Editing a minibinder against TsaE

The target was the tRNA threonylcarbamoyladenosine biosynthesis protein TsaE from Candidatus Yonathbacteria, possibly a single domain of it: MAHDLVRALASARLSGRATVLALAGDLGAGKTALTKAIAHELGVAEDVTSPTFVLEKIYRLPKKMPFEHLVHIDAYRLEGVHELEAIGWDEALAHHGNLIVIEWPERVDQAIPHTAHTVRLRAVNETTREIIIPKSLVPLWPEPKTKKN

The starting design was a 72-residue minibinder: NLLDDEYVIHLLPNGAAIFIRGGKPPYFQGKLSDAEREELKAAARERFRANGYSEEEIEELLRQAEEAYRAQ

Computed backbone of the complex, before any changes:
Amino acid sequence: MAHDLVRALASARLSGRATVLALAGDLGAGKTALTKAIAHELGVAEDVTSPTFVLEKIYRLPKKMPFEHLVHIDAYRLEGVHELEAIGWDEALAHHGNLIVIEWPERVDQAIPHTAHTVRLRAVNETTREIIIPKSLVPLWPEPKTKKN
Amino acid sequence: NLLDDEYVIHLLPNGAAIFIRGGKPPYFQGKLSDAEREELKAAARERFRANGYSEEEIEELLRQAEEAYRAQ
């Protein structure tokens, strides 16, 4: 799933601005686990944890990847857009080489660009997660190959 | 009622999944036991119902997913 999502996001890259993935869902819905999986697909070697207390972590990606940086933001503790801007949101958005993954986008709803791809996550039960891929990514979603064995 | 414009994915911890799409049959991804497929189909039924599908539509879509899984 993360591989297909990264491929879709790469295909959705914008000229002159960052690609934004907004992860919406309650605590325990799997937002950080999905971010870890995305980071792994992008070649991030270090352990990826939610930047809840530091607000933002930036990872430089291998040159072969479709993005130059992974910018991981957790807005859970933010009181509004002004705090997001204080950590360099406008600068991050202006860089077309950035993939920005923002958790808790509803905390800063007015700052989320209309071009953002919002993935919604929900725990169905203890083991099963529901992930809703937005219409902006559906046409770019890779068709899965039929397994042959 | 937004399945026409969205994909819904139900995912197990081992990466096995069912993909639920408007206008297309759902499909399983990964190697799944009978029990895992039944678990994912139960969650898929709830999502289809929430989007206004009839029970007849749901069972036909899930039958197609099961048939495709068995044919691989």

The site centred on the target strand from Arg129 to Ile133. The binder's first strand ran alongside it, with Tyr7, Ile9 and Leu11 hydrogen bonding backbone to backbone with target Ile133, Ile131 and Arg129. All structures were models, and every effect on binding was computed from them, not measured.

Each round edited the parent, the best design so far. Edited residues always belong to the binder, and their contact partners to the target.

Round 1 changed Leu12 to Met and Phe19 to Leu. Leu12, in the first strand, grazed target Thr127 and Thr128, while Phe19, in the second, rested on Trp141. For this variant, predicted affinity fell sharply. No reliable bound arrangement emerged, so new contacts could not be read and neither edit could be singled out.

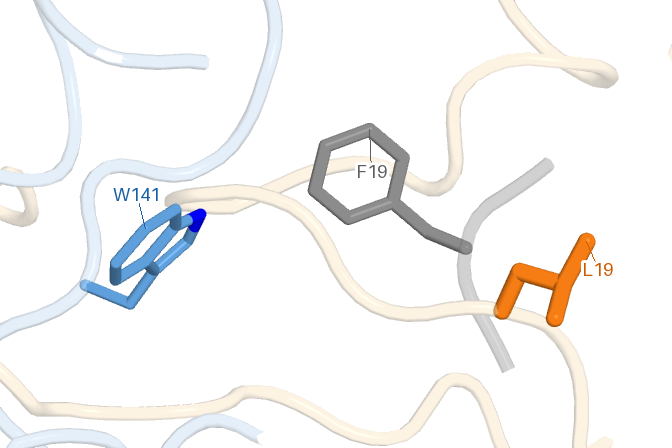
Phe19 to Leu near target Trp141, overlaid on the parent's pose, with the old side chain gray, the new one orange and target residues blue. Throughout, dashed lines are the polar contacts of just the one model drawn; the text follows the consensus of the predictions, so the two can differ.

Round 2 changed Ile9 to Leu and Lys31 to Ile. Ile9 lay against target Met1 and Ile133, and Lys31, in a loop, had no lasting partner. Swapped into the parent, the pair severely impaired predicted binding, leaving the placement uncertain. Isoleucine's branching near the backbone favors strands, which leucine may have supported less well.

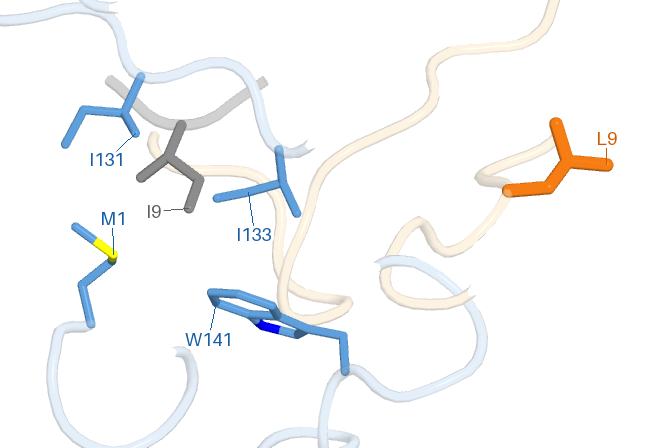
Ile9 to Leu, overlaid on the parent's pose, with target Met1, Ile131 and Ile133.

Round 3 changed Glu6 to His and Gln29 to Glu. Loop residue Glu6 formed a salt bridge with target Arg120 and leaned on Ile132, while Gln29, in the third strand, brushed target Met1 and Asp4. The pair was a large predicted loss for binding, with no trustworthy complex. Removing the acid facing Arg120, or adding one near Asp4, could have been costly.

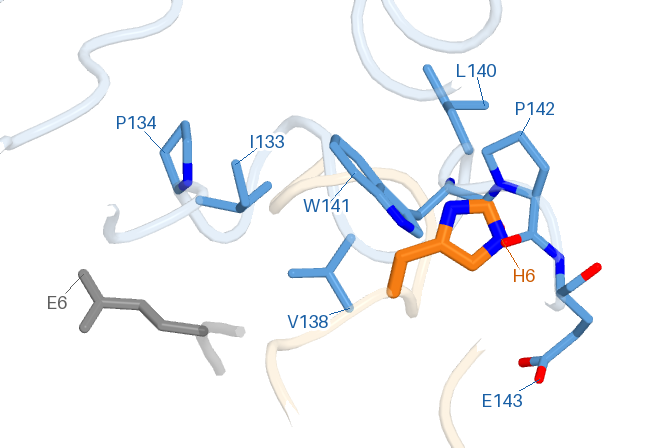
Glu6 to His, overlaid on the parent's pose, with target Ile133, Pro134 and Val138.

Round 4 changed Val8 to Thr and Tyr27 to Arg. Val8 sat against target Glu130, and third-strand Tyr27 against Pro144. Computed affinity for the variant dropped steeply, and the model could not place it with confidence. Both edits made a packing side chain more polar, a possible cause.

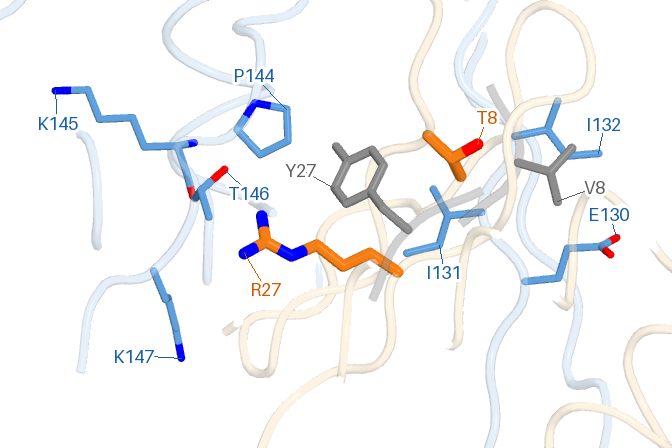
Val8 to Thr and Tyr27 to Arg, overlaid on the parent's pose, with target Glu130 and Pro144.

Round 5 changed Tyr7 to Phe and Ile9 to Leu. Tyr7 nestled against target Ile133, Val138 and Trp141, and Ile9 against Met1 and Ile133. Introduced into the parent, these edits greatly weakened modelled binding and gave no dependable pose. Leu9 had now accompanied two such results, so little could be concluded about Phe7.

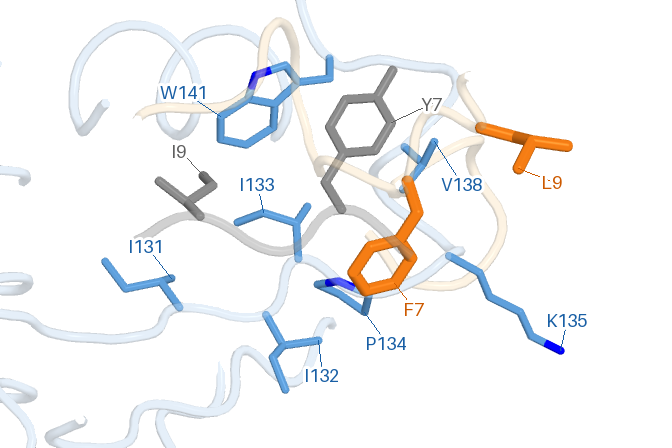
Tyr7 to Phe and Ile9 to Leu, overlaid on the parent's pose, with target Ile133, Val138 and Trp141.

Round 6 changed Glu6, the partner of target Arg120, to Asp, and Pro13, a loop residue resting on Thr127, to Asn. This was a heavy loss for predicted binding, and no convincing complex formed. The charge was preserved, so the shorter acid or the loss of proline's rigidity may have mattered.

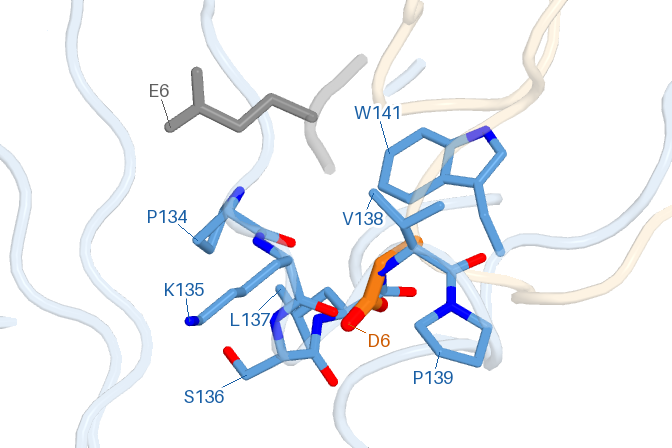
Glu6 to Asp, overlaid on the parent's pose, with target Pro134, Lys135 and Val138.

Round 7 changed Leu12 to Phe and Glu39 to Pro. Leu12 skimmed target Thr127 and Thr128, and Glu39, in the first helix, hydrogen bonded to both. The variant's expected affinity declined drastically, and its position was unresolved. Proline may have disrupted the helix, although the bulkier residue 12 was also suspect.

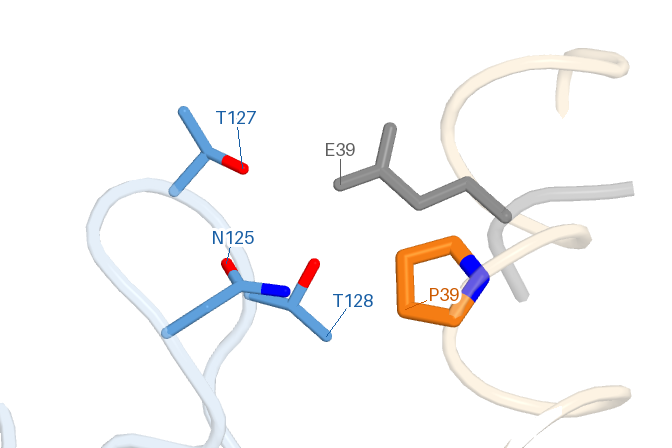
Glu39 to Pro, overlaid on the parent's pose, with target Asn125, Thr127 and Thr128.

Round 8 changed Arg21 to Met and Glu39 to Asp. Arg21, in a loop, only just reached target Glu143, while Glu39 bonded to Thr127 and Thr128. Placed in the parent, the edits left predicted binding about the same and were not kept. Neither new residue held a steady contact, and binder Leu11 gained packing on target Ile131. The Glu39 hydrogen bonds therefore seemed dispensable, unless that packing compensated.

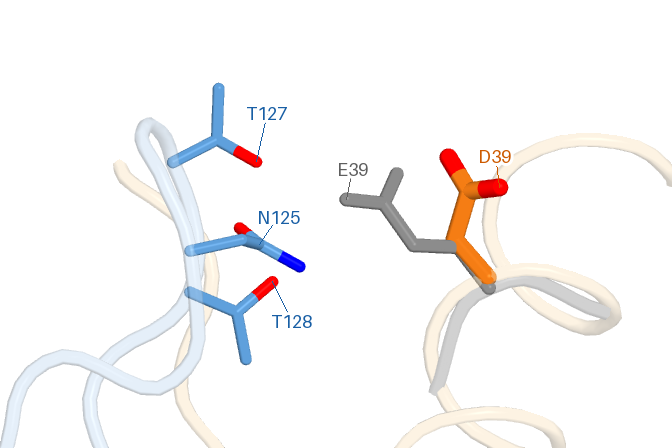
Glu39 to Asp with target Asn125, Thr127 and Thr128.

Round 9 changed Ile9 to Leu and Glu39 to Gln, altering side chains that met target Met1 and Ile133, and Thr127 and Thr128, respectively. The combination was a major predicted loss, without a credible pose. Leu9 had fared this way with three different companions, making it the likelier cause.

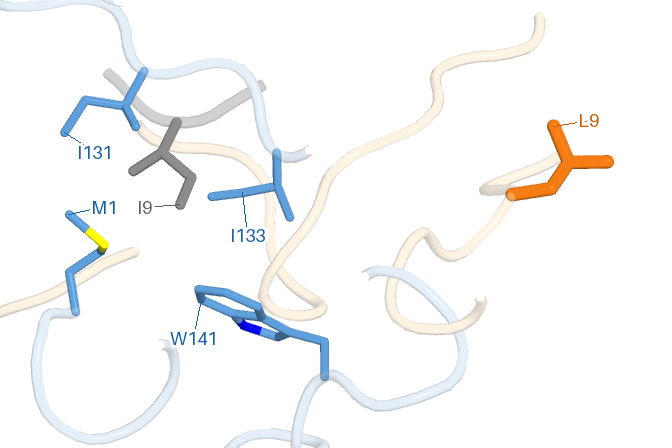
Ile9 to Leu, overlaid on the parent's pose, with target Met1, Ile131 and Ile133.

Round 10 changed Glu6 to Met and Arg21 to Lys. Glu6 paired with target Arg120, and Arg21 lay at the edge of Glu143's reach. For this variant, modelled affinity plunged and the docking was unreliable. Position 21 had already accepted methionine, which pointed toward the loss of Glu6.

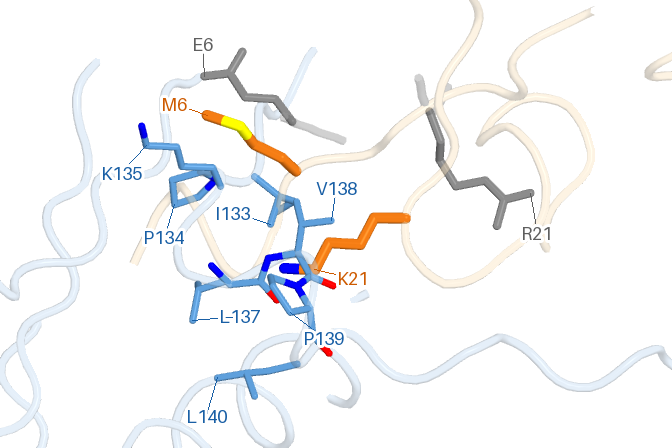
Glu6 to Met and Arg21 to Lys, overlaid on the parent's pose, with target Ile133, Pro134 and Lys135.

Round 11 changed Tyr7 to Trp and Gln64 to Glu. Tyr7 touched target Ile133, Val138 and Trp141, whereas Gln64, in the second helix, had no regular partner. Swapped in, the pair boosted predicted binding, and the variant became the parent. Trp7 kept the same neighbours and the backbone bond to Ile133, Glu64 stayed unengaged, and binder Asp5 lost its backbone bond to target Lys135. The larger indole ring plausibly covered the hydrophobic patch better, though the edits were not separated.

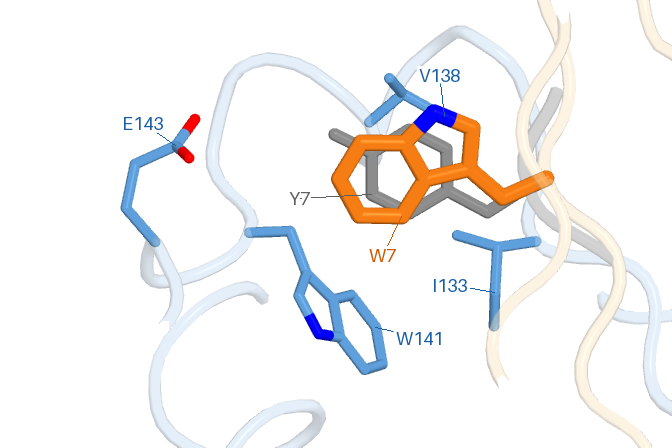
Tyr7 to Trp with target Ile133, Val138 and Trp141.

Round 12 changed Leu2 to Phe and Leu11 to Met. In this parent, loop residue Leu2 lay on target Ile132, and the Leu11 side chain on Met1 and Ile131. The pair was a severe loss for computed binding, with no secure placement. Either hydrophobic contact may have depended on leucine's shape.

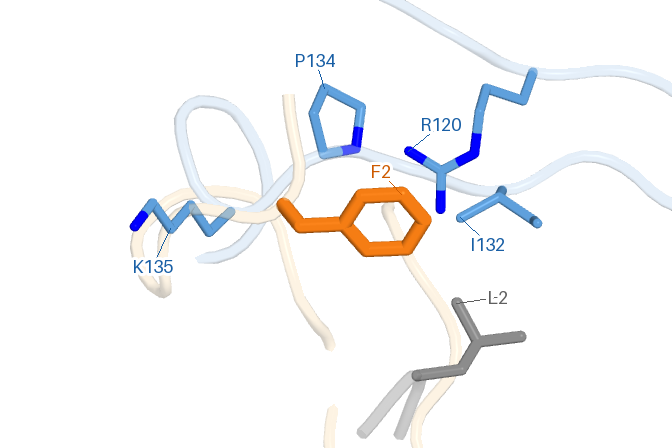
Leu2 to Phe, overlaid on the parent's pose, with target Arg120, Ile132 and Pro134.

Round 13 changed Phe19 to Met and Tyr27 to Val, replacing rings that rested on target Trp141 and Pro144, respectively. Predicted affinity for the variant improved, and it became the parent. Met19 still packed against Trp141, while Val27 only brushed Pro144. The contacts did not explain the gain, though flexible methionine may have fitted well beside Trp7, and valine suits a strand.

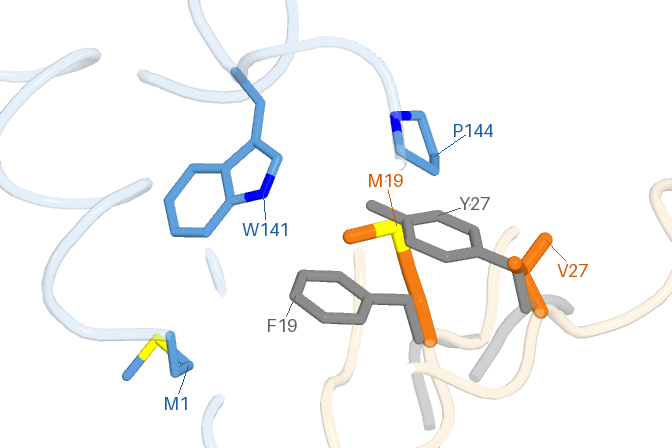
Phe19 to Met and Tyr27 to Val with target Met1, Trp141 and Pro144.

Round 14 changed Asp5 to Asn and Trp7 to Tyr. Loop residue Asp5 leaned on target Lys135, and Trp7 on Ile133, Val138 and Trp141. Put into the parent, the edits impaired predicted binding. Both new residues kept those partners, but binder Leu2 left target Ile132 and binder Glu6 left Pro134. The result was consistent with a preference for the larger ring.

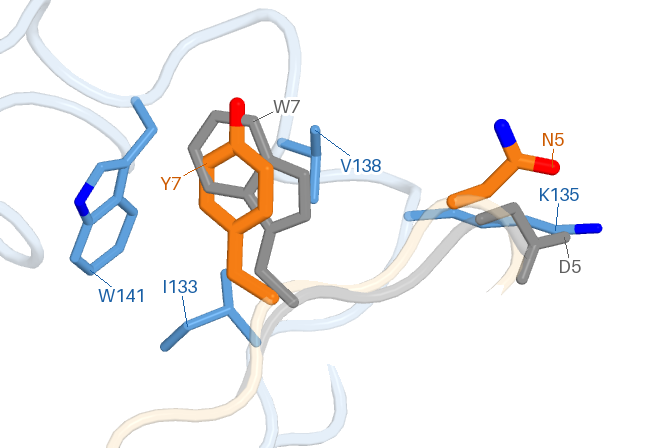
Trp7 to Tyr and Asp5 to Asn with target Ile133, Lys135, Val138 and Trp141.

Round 15 changed Asp5 to Asn and Glu6 to His. Asp5 touched target Lys135, while Glu6 bridged to Arg120 and packed on Ile132 and Pro134. This was a loss for modelled binding. Both residues retained their packing, but His6 made no salt bridge, which probably contributed.

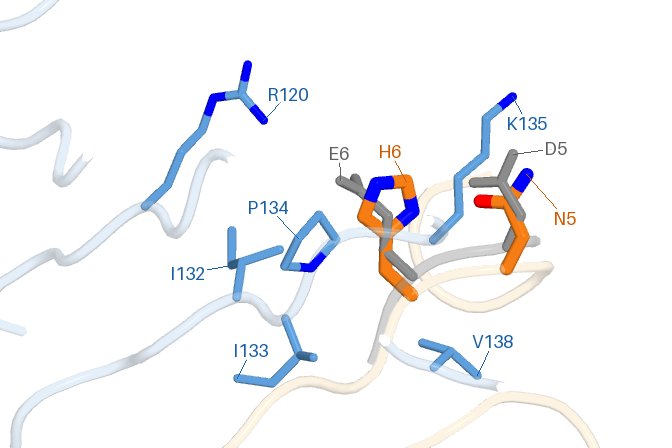
Glu6 to His and Asp5 to Asn with target Arg120, Ile132, Pro134 and Lys135.

Round 16 changed Asp5, beside target Lys135, to Asn, and Ala68, a second-helix residue with no stable partner, to Asn. The variant's predicted affinity held roughly steady, and the parent was retained. Asn5 still met Lys135, and Asn68 remained unengaged. The charge at position 5 looked unnecessary, suggesting that Tyr7 and His6 lay behind the preceding two declines.

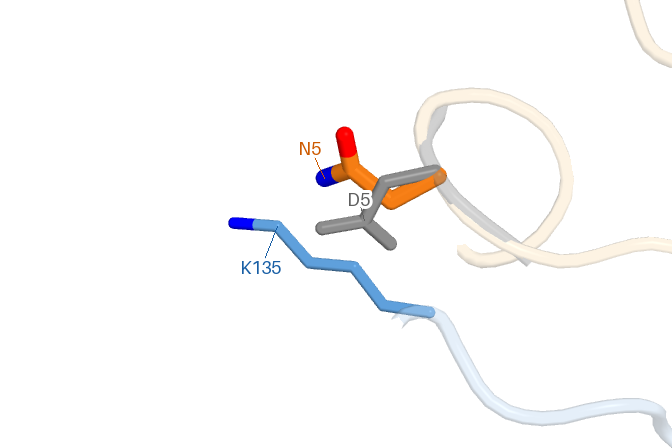
Asp5 to Asn with target Lys135.

Round 17 changed Asp5 to Gly and Leu12 to Phe. Asp5 rested on target Lys135, and Leu12 lightly touched Thr127 and Thr128. Swapped into the parent, these edits greatly impaired expected binding. Gly5 merely grazed Lys135 and Val138, Phe12 remained peripheral, and binder Leu2 lost target Ile132. Glycine may have loosened the loop, but every variant replacing Leu12 had fared poorly, perhaps because it supported the binder's own fold.

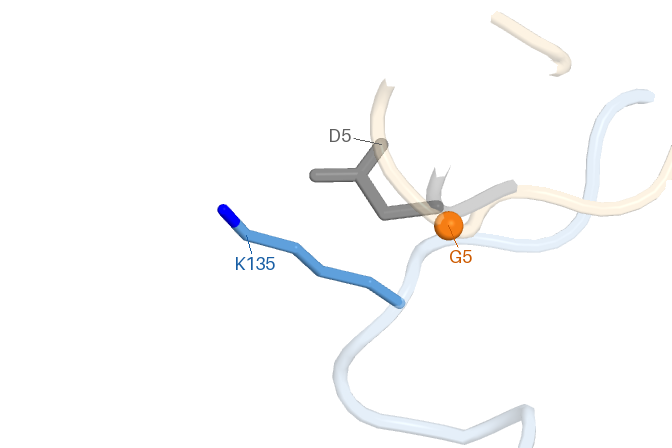
Asp5 to Gly with target Lys135.

Round 18 changed Glu6 to Asp and Gln29 to Tyr. Glu6 engaged target Arg120, Ile132 and Pro134, and Gln29 now skimmed Pro144. The pair was a predicted loss for binding. Asp6 kept its partners, salt bridge included, and added a hydrogen bond to the Lys135 backbone. Tyr29 packed on target Met1 and Asp4 and hydrogen bonded to Asp4 and Trp141. However, binder His10 traded Thr128 for Val124 and lost its hydrogen bond to Glu130, while binder Leu11 lost its packing on Ile131. The new contacts apparently came at the central strand's expense.

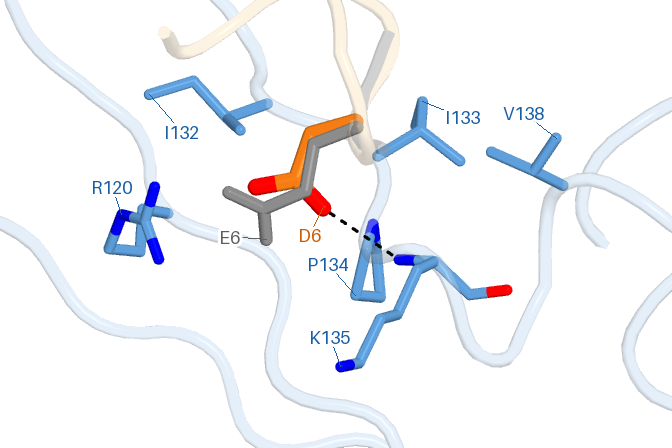
Glu6 to Asp with target Arg120, Ile132, Pro134 and Lys135.

Round 19 changed His10 to Phe and Met19 to Phe. First-strand His10 packed on target Thr128 and Glu130 and hydrogen bonded to the latter, while Met19 lay on Trp141. For this variant, computed affinity was essentially unchanged, so the parent stood. Phe10 lost the hydrogen bond but added Val124 to its packing, and Phe19 met Pro144 instead of Trp141. Binder Trp7 also reached Pro144, and binder Arg21 and Lys24 formed salt bridges with target Glu143. Gains and losses may have cancelled.

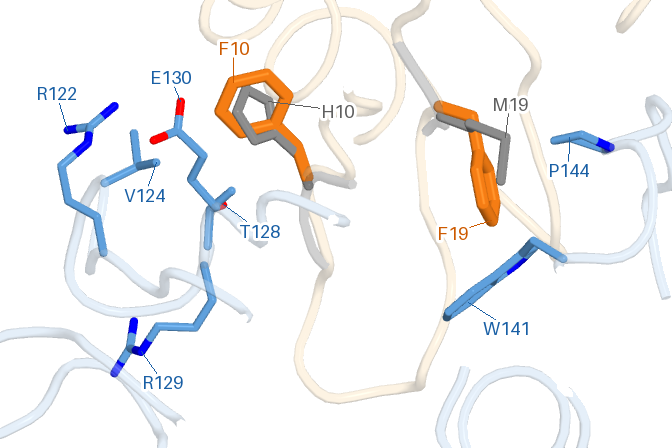
His10 to Phe and Met19 to Phe with target Val124, Thr128, Glu130, Trp141 and Pro144.

The best design came from round 13 and carried Tyr7 to Trp, Phe19 to Met, Tyr27 to Val and Gln64 to Glu. It had a confidently modelled interface and was predicted to bind better than the start: NLLDDEWVIHLLPNGAAIMIRGGKPPVFQGKLSDAEREELKAAARERFRANGYSEEEIEELLREAEEAYRAQ

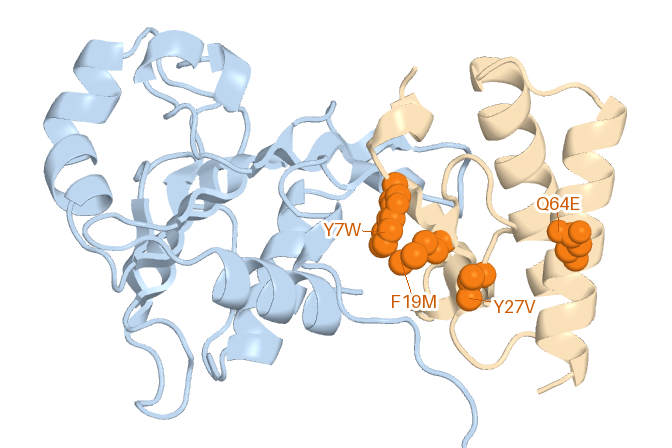
The final complex, with the target pale blue, the binder pale orange and side chains that differ from the start as orange spheres.

Overall, the predictions favored a binder strand pairing through positions 7, 9 and 11 with target Ile133, Ile131 and Arg129. They favored a large aromatic, tryptophan, at 7 against Ile133, Val138 and Trp141, isoleucine at 9 against Met1 and Ile133, and leucine at 11 on Ile131. Glutamate was preferred at 6, facing Arg120, Ile132 and Pro134, and even aspartate appeared only in weaker predicted binders. Methionine at 19 on Trp141 did well together with valine at 27. Position 5 accepted aspartate or asparagine against Lys135, and position 10 seemed to accept histidine or phenylalanine over Thr128 and Glu130.

The predictions argued against leucine at 9, replacing Glu6 or Leu12, and gaining peripheral contacts while loosening the central strand. Glycine at 5 and proline at 39 also looked risky. Because the edits always came in pairs, each single-residue preference remained an inference.